Designing a nanobody against an XRE family regulator

A tyrosine on one of the target's helices offers a binder both an aromatic ring and a hydrogen-bonding hydroxyl, in a site lined with lysines and arginines. The target is an XRE family transcriptional regulator from Pseudoalteromonas, possibly a single domain of it, and the binder is a 126-residue nanobody. All structures and binding outcomes here are computed, and none is measured.

Target sequence: MKSEDFRSFLNKYRLSKQQAMHIFGFKKTTYHKYTSPKYEEEMSNSVSIICECLDHMGKGKAKRYLELKLSTHRDKSVRKLLT

Starting nanobody: QVQLVESGGGLVQAGGSLRLSCAVSGRTASDDDMGWFRQAPGKEREFVAGISWTGRTTYVADSAKGRFTISRDNAKNSVYLQMDSLKPEDTALYYCAALWNADEDDWPQAKYYYYWGQGTQVTVSS

Folding the sequences together gives this model.
Amino acid sequence: MKSEDFRSFLNKYRLSKQQAMHIFGFKKTTYHKYTSPKYEEEMSNSVSIICECLDHMGKGKAKRYLELKLSTHRDKSVRKLLT
Amino acid sequence: QVQLVESGGGLVQAGGSLRLSCAVSGRTASDDDMGWFRQAPGKEREFVAGISWTGRTTYVADSAKGRFTISRDNAKNSVYLQMDSLKPEDTALYYCAALWNADEDDWPQAKYYYYWGQGTQVTVSS
Repeated sequence: MKSEDFRSFLNKYRLSKQQAMHIFGFKKTTYHKYTSPKYEEEMSNSVSIICECLDHMGKGKAKRYLELKLSTHRDKSVRKLLT
Repeated sequence: QVQLVESGGGLVQAGGSLRLSCAVSGRTASDDDMGWFRQAPGKEREFVAGISWTGRTTYVADSAKGRFTISRDNAKNSVYLQMDSLKPEDTALYYCAALWNADEDDWPQAKYYYYWGQGTQVTVSS
């Protein structure tokens, strides 16, 4: 999985920076590295597997699971996906 | 190929106004948060203003607060900087830049921007 594919995944589920950091356990610097169009390396295998698994669930089920994972975030504005 | 093209710079007297435009091509502007930076000769590049990809959130640097307004028109793939009450210290080369899906804490940090325009010169005479 390349950074372009990761950005497409985030767009598909409309994940914000804070949501993606929470879901994937990224620090800010890792988030900016992996979303940069200048990053040419393959992403970690764990990121690829997470994205592939969510894509296999189908969009509706994946969105419900993502909101469950986001529900633990301390900032209420991060807990809900954009509609 | 992604390009950011600034326009609307020029020479203006102190107290005057200019509107800078940034046209985005090669991608949809609505995918990116956008920032305006400026650089005067011999100085570091300075953040001026940022706007979220939706246009709902803006942040203006203290040096420009109350005088400059950032806006966007995603249907035209464009971002704007309205500059009012211009001062000689606003003289600089103004750049627009793109940052993917971030927030206002990141916008002042030039290192996170990956697409930059060539700049448009603003000169404010006294």

Numbering runs sequentially along each chain, without an antibody scheme. The tyrosine is target Y31, and the starting nanobody approaches it through CDR3. Each round edits the working design, the best one so far, and is compared with it.

Round 1 makes N101R in CDR3, where the binder's asparagine hydrogen bonds to the backbone of target L15 and, through both side chain and backbone, to target Y31. With N101R, the binder likely ranks above the working design, and the edit is kept. Arginine retains the backbone bond to target Y31 and bonds to target N11, while binder D103 now packs against target K17. The longer side chain may help by reaching a new polar partner.

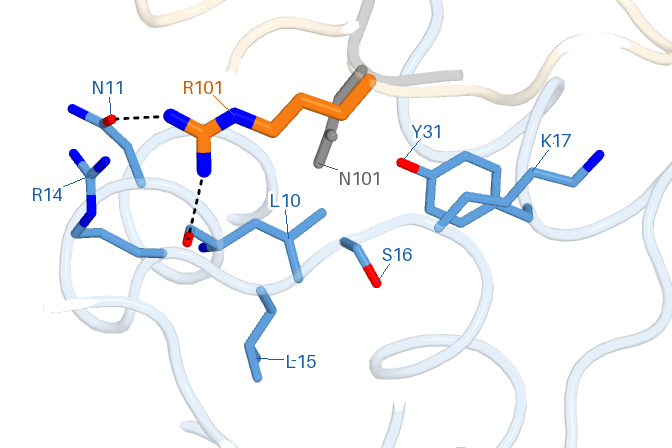
N101R near target N11, L15 and Y31, with the old side chain gray, the new one orange and target residues blue. Here and below, any dashes link polar atoms that lie close in one sampled model; only those that persist from model to model count as bonds in the text.

Round 2 makes D31S in CDR1, where the binder's aspartate only grazes target N11. Where D31S is made, predicted affinity is preserved, and the working design stays. Serine grazes N11 too, and binder R101 picks up a bond to the target L15 backbone. The aspartate's charge apparently contributes little here.

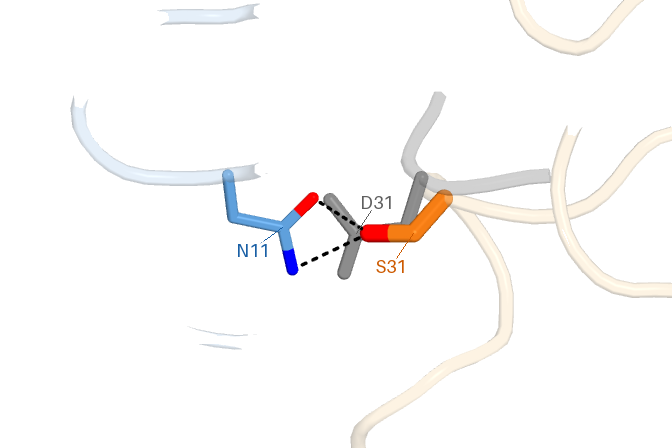
D31S beside target N11.

Round 3 makes W100F in CDR3, where the binder's tryptophan lies against target R7, L10 and T35. In the W100F variant, predicted recognition of the target improves, and the edit is carried forward. Phenylalanine touches the same residues, binder D31 settles against target N11, and binder R101 bonds to the target L15 backbone. The smaller ring may cover this patch while leaving its neighbors more room.

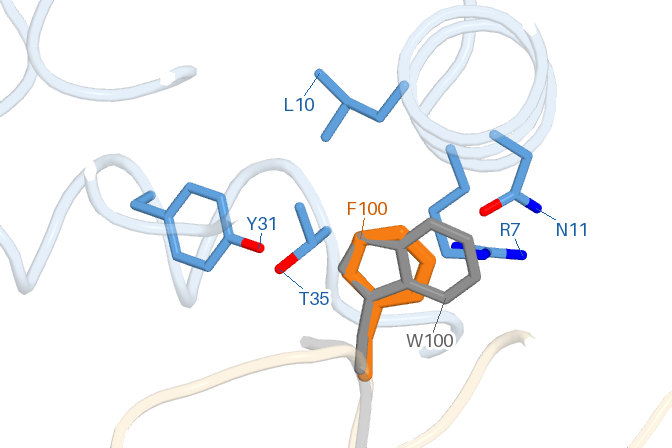
W100F with target R7, L10 and T35.

Round 4 combines W53R in CDR2 with R101N. Binder W53 rests on target R14 and L82, while R101 bonds to target N11, Y31 and the L15 backbone. If both edits are made, binding is likely to be comparable, so neither is adopted. R53 gives up the packing but bonds to N11, and N101 recovers its original bonds. An arginine still reaches N11, perhaps offsetting the losses, though the two effects cannot be separated.

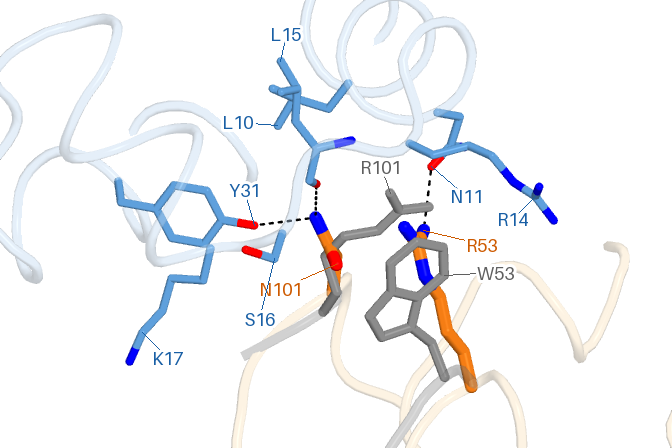
W53R and R101N with target N11, R14, L15 and Y31.

Round 5 makes F100D, replacing the binder ring that covers target R7, L10 and T35. As a result of F100D, much predicted affinity is lost, and the edit is dropped. The model finds no reliable placement for the binder. Although aspartate might seem a partner for R7, this patch probably needs nonpolar surface, and burying a carboxylate against leucine is costly.

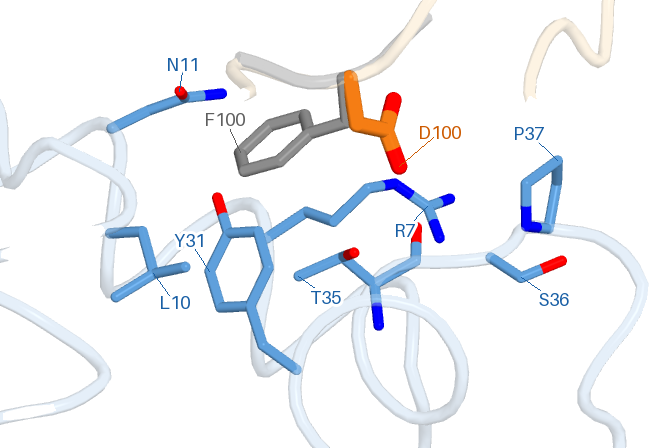
F100D laid onto the earlier design's pose, near target R7, L10 and T35.

Round 6 makes D103T in CDR3, where the binder's aspartate forms a salt bridge with target K17 and a hydrogen bond with target Q18. With D103T, the binder likely ranks alongside the working design, which stays unchanged. Threonine merely brushes K17. These polar contacts seem dispensable here, perhaps because water competes for them or because binder D106 can also pair with K17.

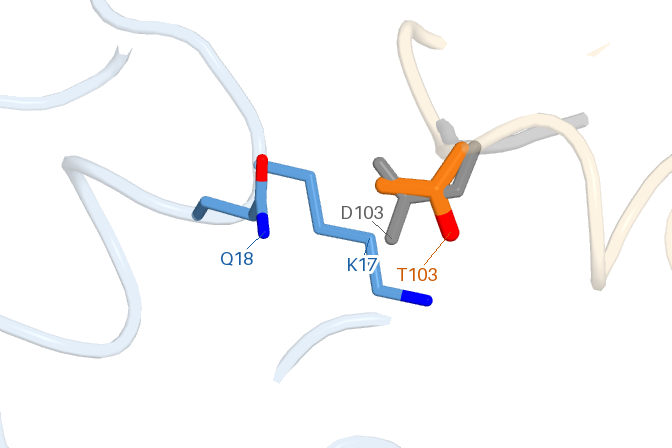
D103T beside target K17 and Q18.

Round 7 combines D31Y with Y112N in CDR3. Binder D31 now packs against and bonds to target N11, and binder Y112 leans on target H32. Where both edits are made, predicted affinity climbs, and both are kept. The new tyrosine packs against N11, while N112 has no lasting contact. Binder Y114 and Y115 gain packing on target S36 and P37 respectively, although binder D106 loses its bond to target H32 and binder R27 comes near the like-charged target R7. A broader CDR1 contact or a resettled CDR3 could explain the gain.

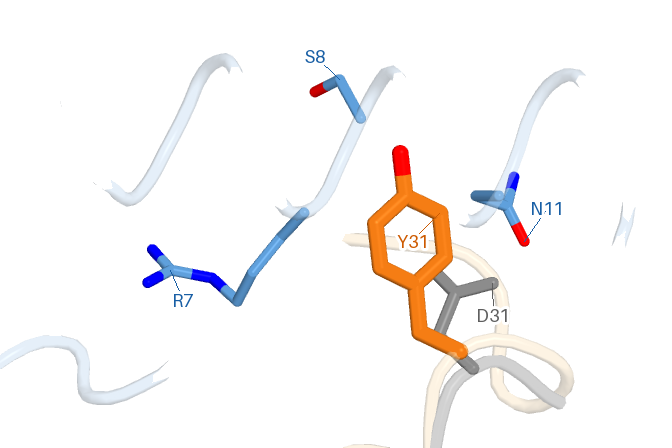
D31Y with target R7, S8 and N11.

Round 8 makes F100V, again at the binder position facing target R7, L10 and T35. In the F100V variant, predicted recognition is far poorer, and phenylalanine stays. Valine touches R7 and T35 but no longer L10. Being hydrophobic is apparently insufficient, since both tolerated residues have a ring long enough to reach that leucine.

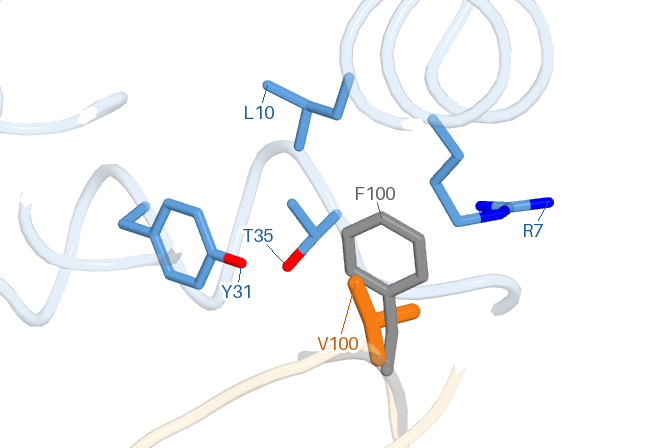
F100V with target R7, L10 and T35.

Round 9 makes D32Y in CDR1, where the binder's aspartate has no consistent contact with the target. If D32Y is made, binding is likely to be comparable, and the edit is set aside. Tyrosine finds no steady partner either. Binder R27 is no longer close to target R7, but easing that repulsion brings no evident benefit.

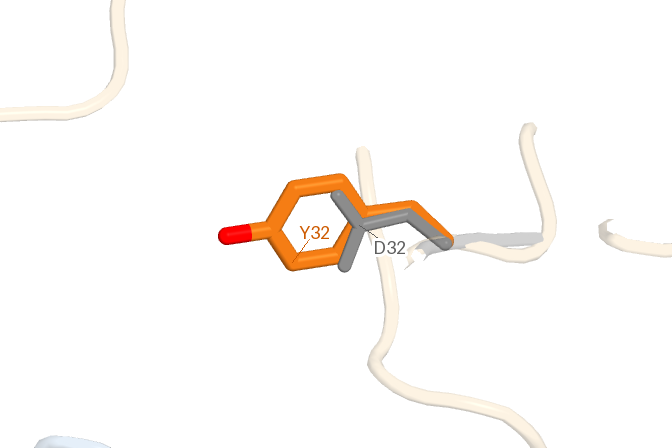
D32Y, with no target residue close enough to be drawn.

Round 10 pairs D32Y with M34V, two CDR1 positions that hold no steady contact with the target. As a result of the pair, predicted affinity is gained, and both edits are adopted. Y32 just reaches target R7, and V34 stays off the interface. Binder R27 trades its proximity to R7 for a salt bridge with target E4, and binder Y31 packs on R7, while binder W53 loses contact with target S16. Since D32Y alone changes little, M34V seems to matter, alone or with its partner, possibly by reshaping CDR1 from beneath.

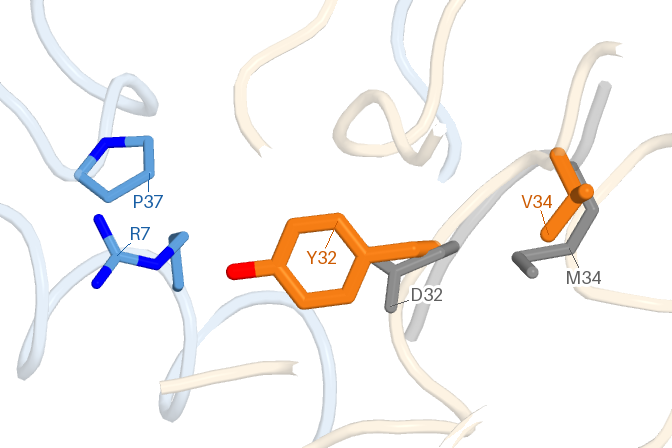
D32Y and M34V with target R7 and P37.

Round 11 makes Y31L in the binder, whose tyrosine now spreads across target R7, S8 and N11. With Y31L, the binder likely ranks far below the working design, and the edit is discarded. Leucine keeps only the N11 contact. It plausibly suits this polar helix face poorly, having neither a flat ring nor a hydrogen-bonding group.

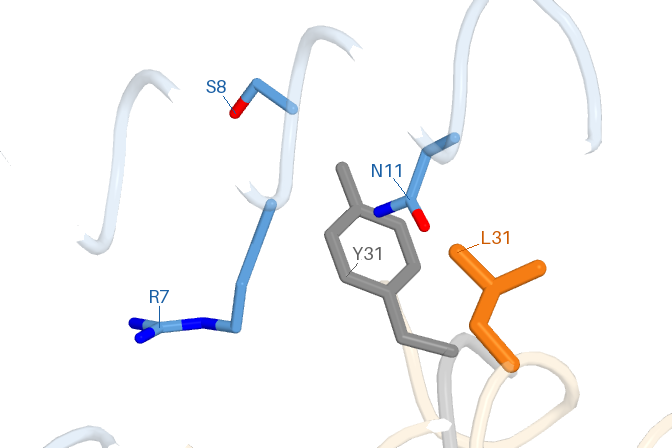
Binder Y31L with target R7, S8 and N11.

Round 12 combines R101P with D106S in CDR3. Binder R101 bonds to target N11 and the backbones of L10 and L15, and its own backbone bonds to target Y31. Binder D106 forms a salt bridge with target K17. Where both edits are made, predicted affinity falls sharply, and neither is kept. No dependable pose emerges. Proline lacks a backbone NH and constrains the loop, while serine removes a charge pair, so either could be responsible.

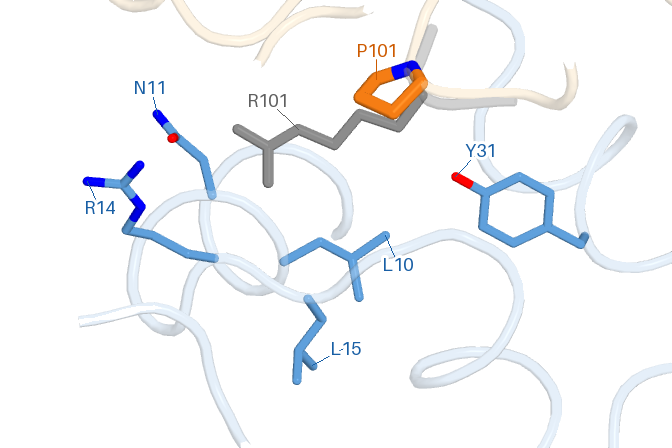
R101P near target L10, N11, L15 and Y31.

Round 13 combines F100D with Y114S in CDR3. Binder F100 covers target R7, L10 and T35, and Y114 lies against target S36 and P37. In this variant, predicted recognition is far poorer, and the working design stands. The complex cannot be modelled with confidence. F100D does comparable damage alone, so the result says little about Y114S.

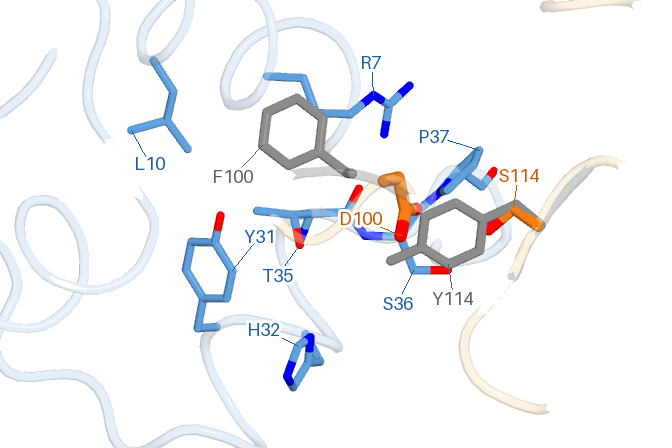
F100D and Y114S laid onto the earlier design's pose, near target L10, T35, S36 and P37.

Round 14 combines Y31H with R101S. Binder Y31 covers target R7, S8 and N11, while R101 bonds to target N11, Y31 and the L10 and L15 backbones. If both edits are made, binding is likely to be better, and both are carried forward. H31 bonds to target N11 and the L15 backbone and packs on N11 and R14. S101 bonds to the target K17 backbone and retains the backbone link to target Y31. Binder T28, D103 and Y114 add contacts with target N11, Q18 and S36 respectively. Histidine seems to take over partners that arginine vacates, so the edits may be complementary.

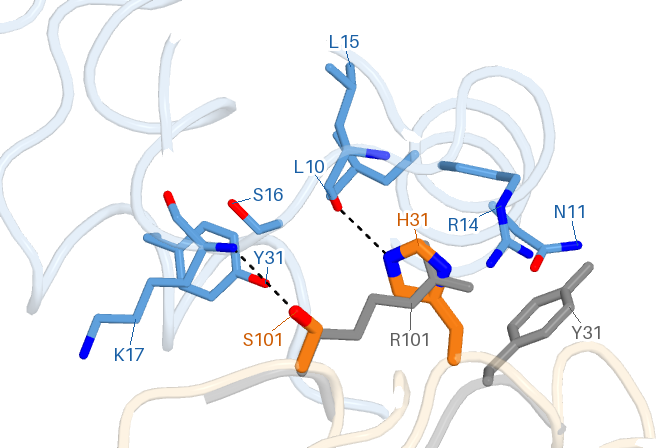
Y31H and R101S with target N11, R14, L15, K17 and Y31.

Round 15 combines A102T with D103N in CDR3. Binder A102 lightly touches target K17 and H32, and D103 packs against K17 and Q18, with a salt bridge to the first and a hydrogen bond to the second. As a result of the pair, much predicted affinity is lost, and both edits are rejected. The binder has no convincing pose. The earlier tolerance of D103T points toward crowding by the branched T102, but D103 may matter more in this design, and neither edit is isolated.

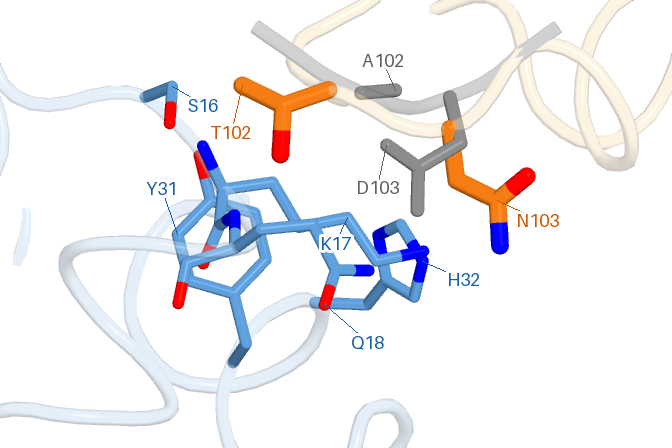
A102T and D103N laid onto the earlier design's pose, near target K17, Q18 and H32.

Round 16 makes S101E, where the binder's serine bonds to the target K17 backbone and, through its own backbone, to target Y31. With S101E, the binder likely ranks far below the working design, so serine stays. Only the Y31 bond survives. Binder D103 loses its packing on target Q18, though binder D106 regains its bond to target H32. Asparagine, arginine and serine side chains can all donate hydrogen bonds, whereas glutamate cannot and may be repelled by nearby backbone carbonyls.

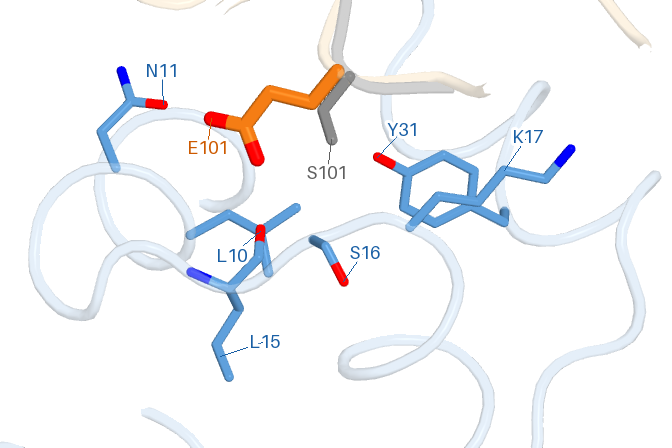
S101E with target L15, K17 and Y31.

Round 17 makes S101F, replacing the same binder serine that links to target K17 and Y31. Where S101F is made, predicted affinity drops steeply, and the edit is not kept. The pose shifts, putting F101 against target R7, L10, N11 and T35, largely the patch that binder F100 occupies in the working design. The target Y31 bond persists and binder D106 bonds to target H32, but the R27 salt bridge, T28 packing and H31 bond to target N11 disappear from CDR1. The rigid, nonpolar ring probably cannot fit the polar niche and displaces the binder.

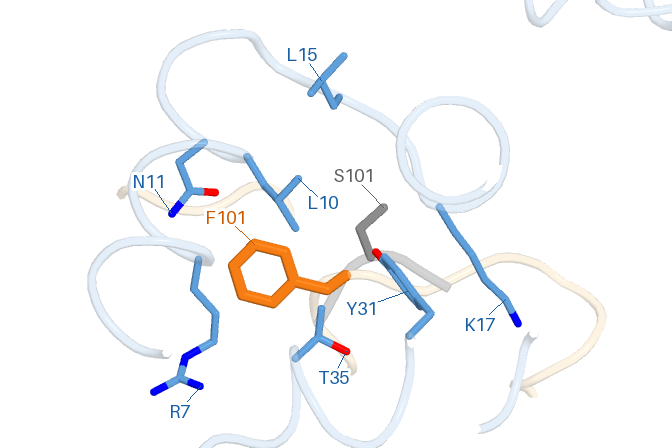
S101F with target R7, L10, N11, Y31 and T35.

The best design overall comes from round 14 and carries D31H, D32Y, M34V, W100F, N101S and Y112N relative to the start. It is predicted to bind far better than the starting nanobody, with a confidently modelled interface.

Final nanobody: QVQLVESGGGLVQAGGSLRLSCAVSGRTASHYDVGWFRQAPGKEREFVAGISWTGRTTYVADSAKGRFTISRDNAKNSVYLQMDSLKPEDTALYYCAALFSADEDDWPQAKNYYYWGQGTQVTVSS

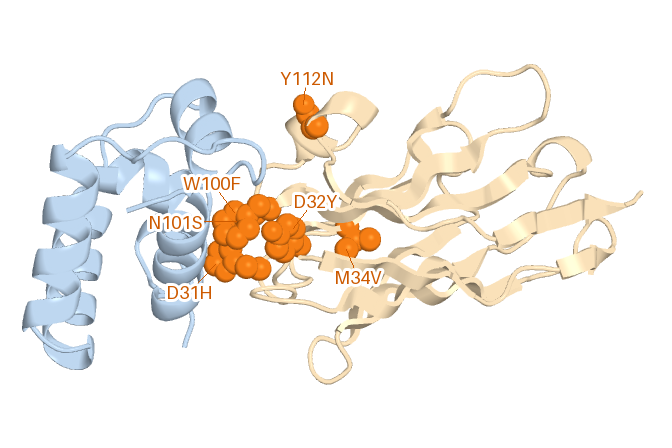
The final complex, with the target pale blue, the binder pale orange and side chains that differ from the start as orange spheres.

The predictions favor an aromatic ring at binder position 100, preferably phenylalanine, spanning target R7, L10 and T35. At binder 101 they favor a hydrogen-bond donor, with the backbone bonded to target Y31. At binder 31 they favor a polar ring against target N11, the best combination being histidine there with serine at 101.

Around this core, the favored design sets acidic D103 and D106 against target K17, R27 against target E4, W53 over target R14, S16 and L82, and Y114 and Y115 against target P37, though most of these are not tested singly. The predictions argue against aspartate or valine at binder 100, glutamate or phenylalanine at 101, leucine at 31, and the pairs R101P with D106S and A102T with D103N. Despite the site's many basic residues, acidic side chains are disfavored at the two central CDR3 positions, where shape and hydrogen bonding appear to count for more.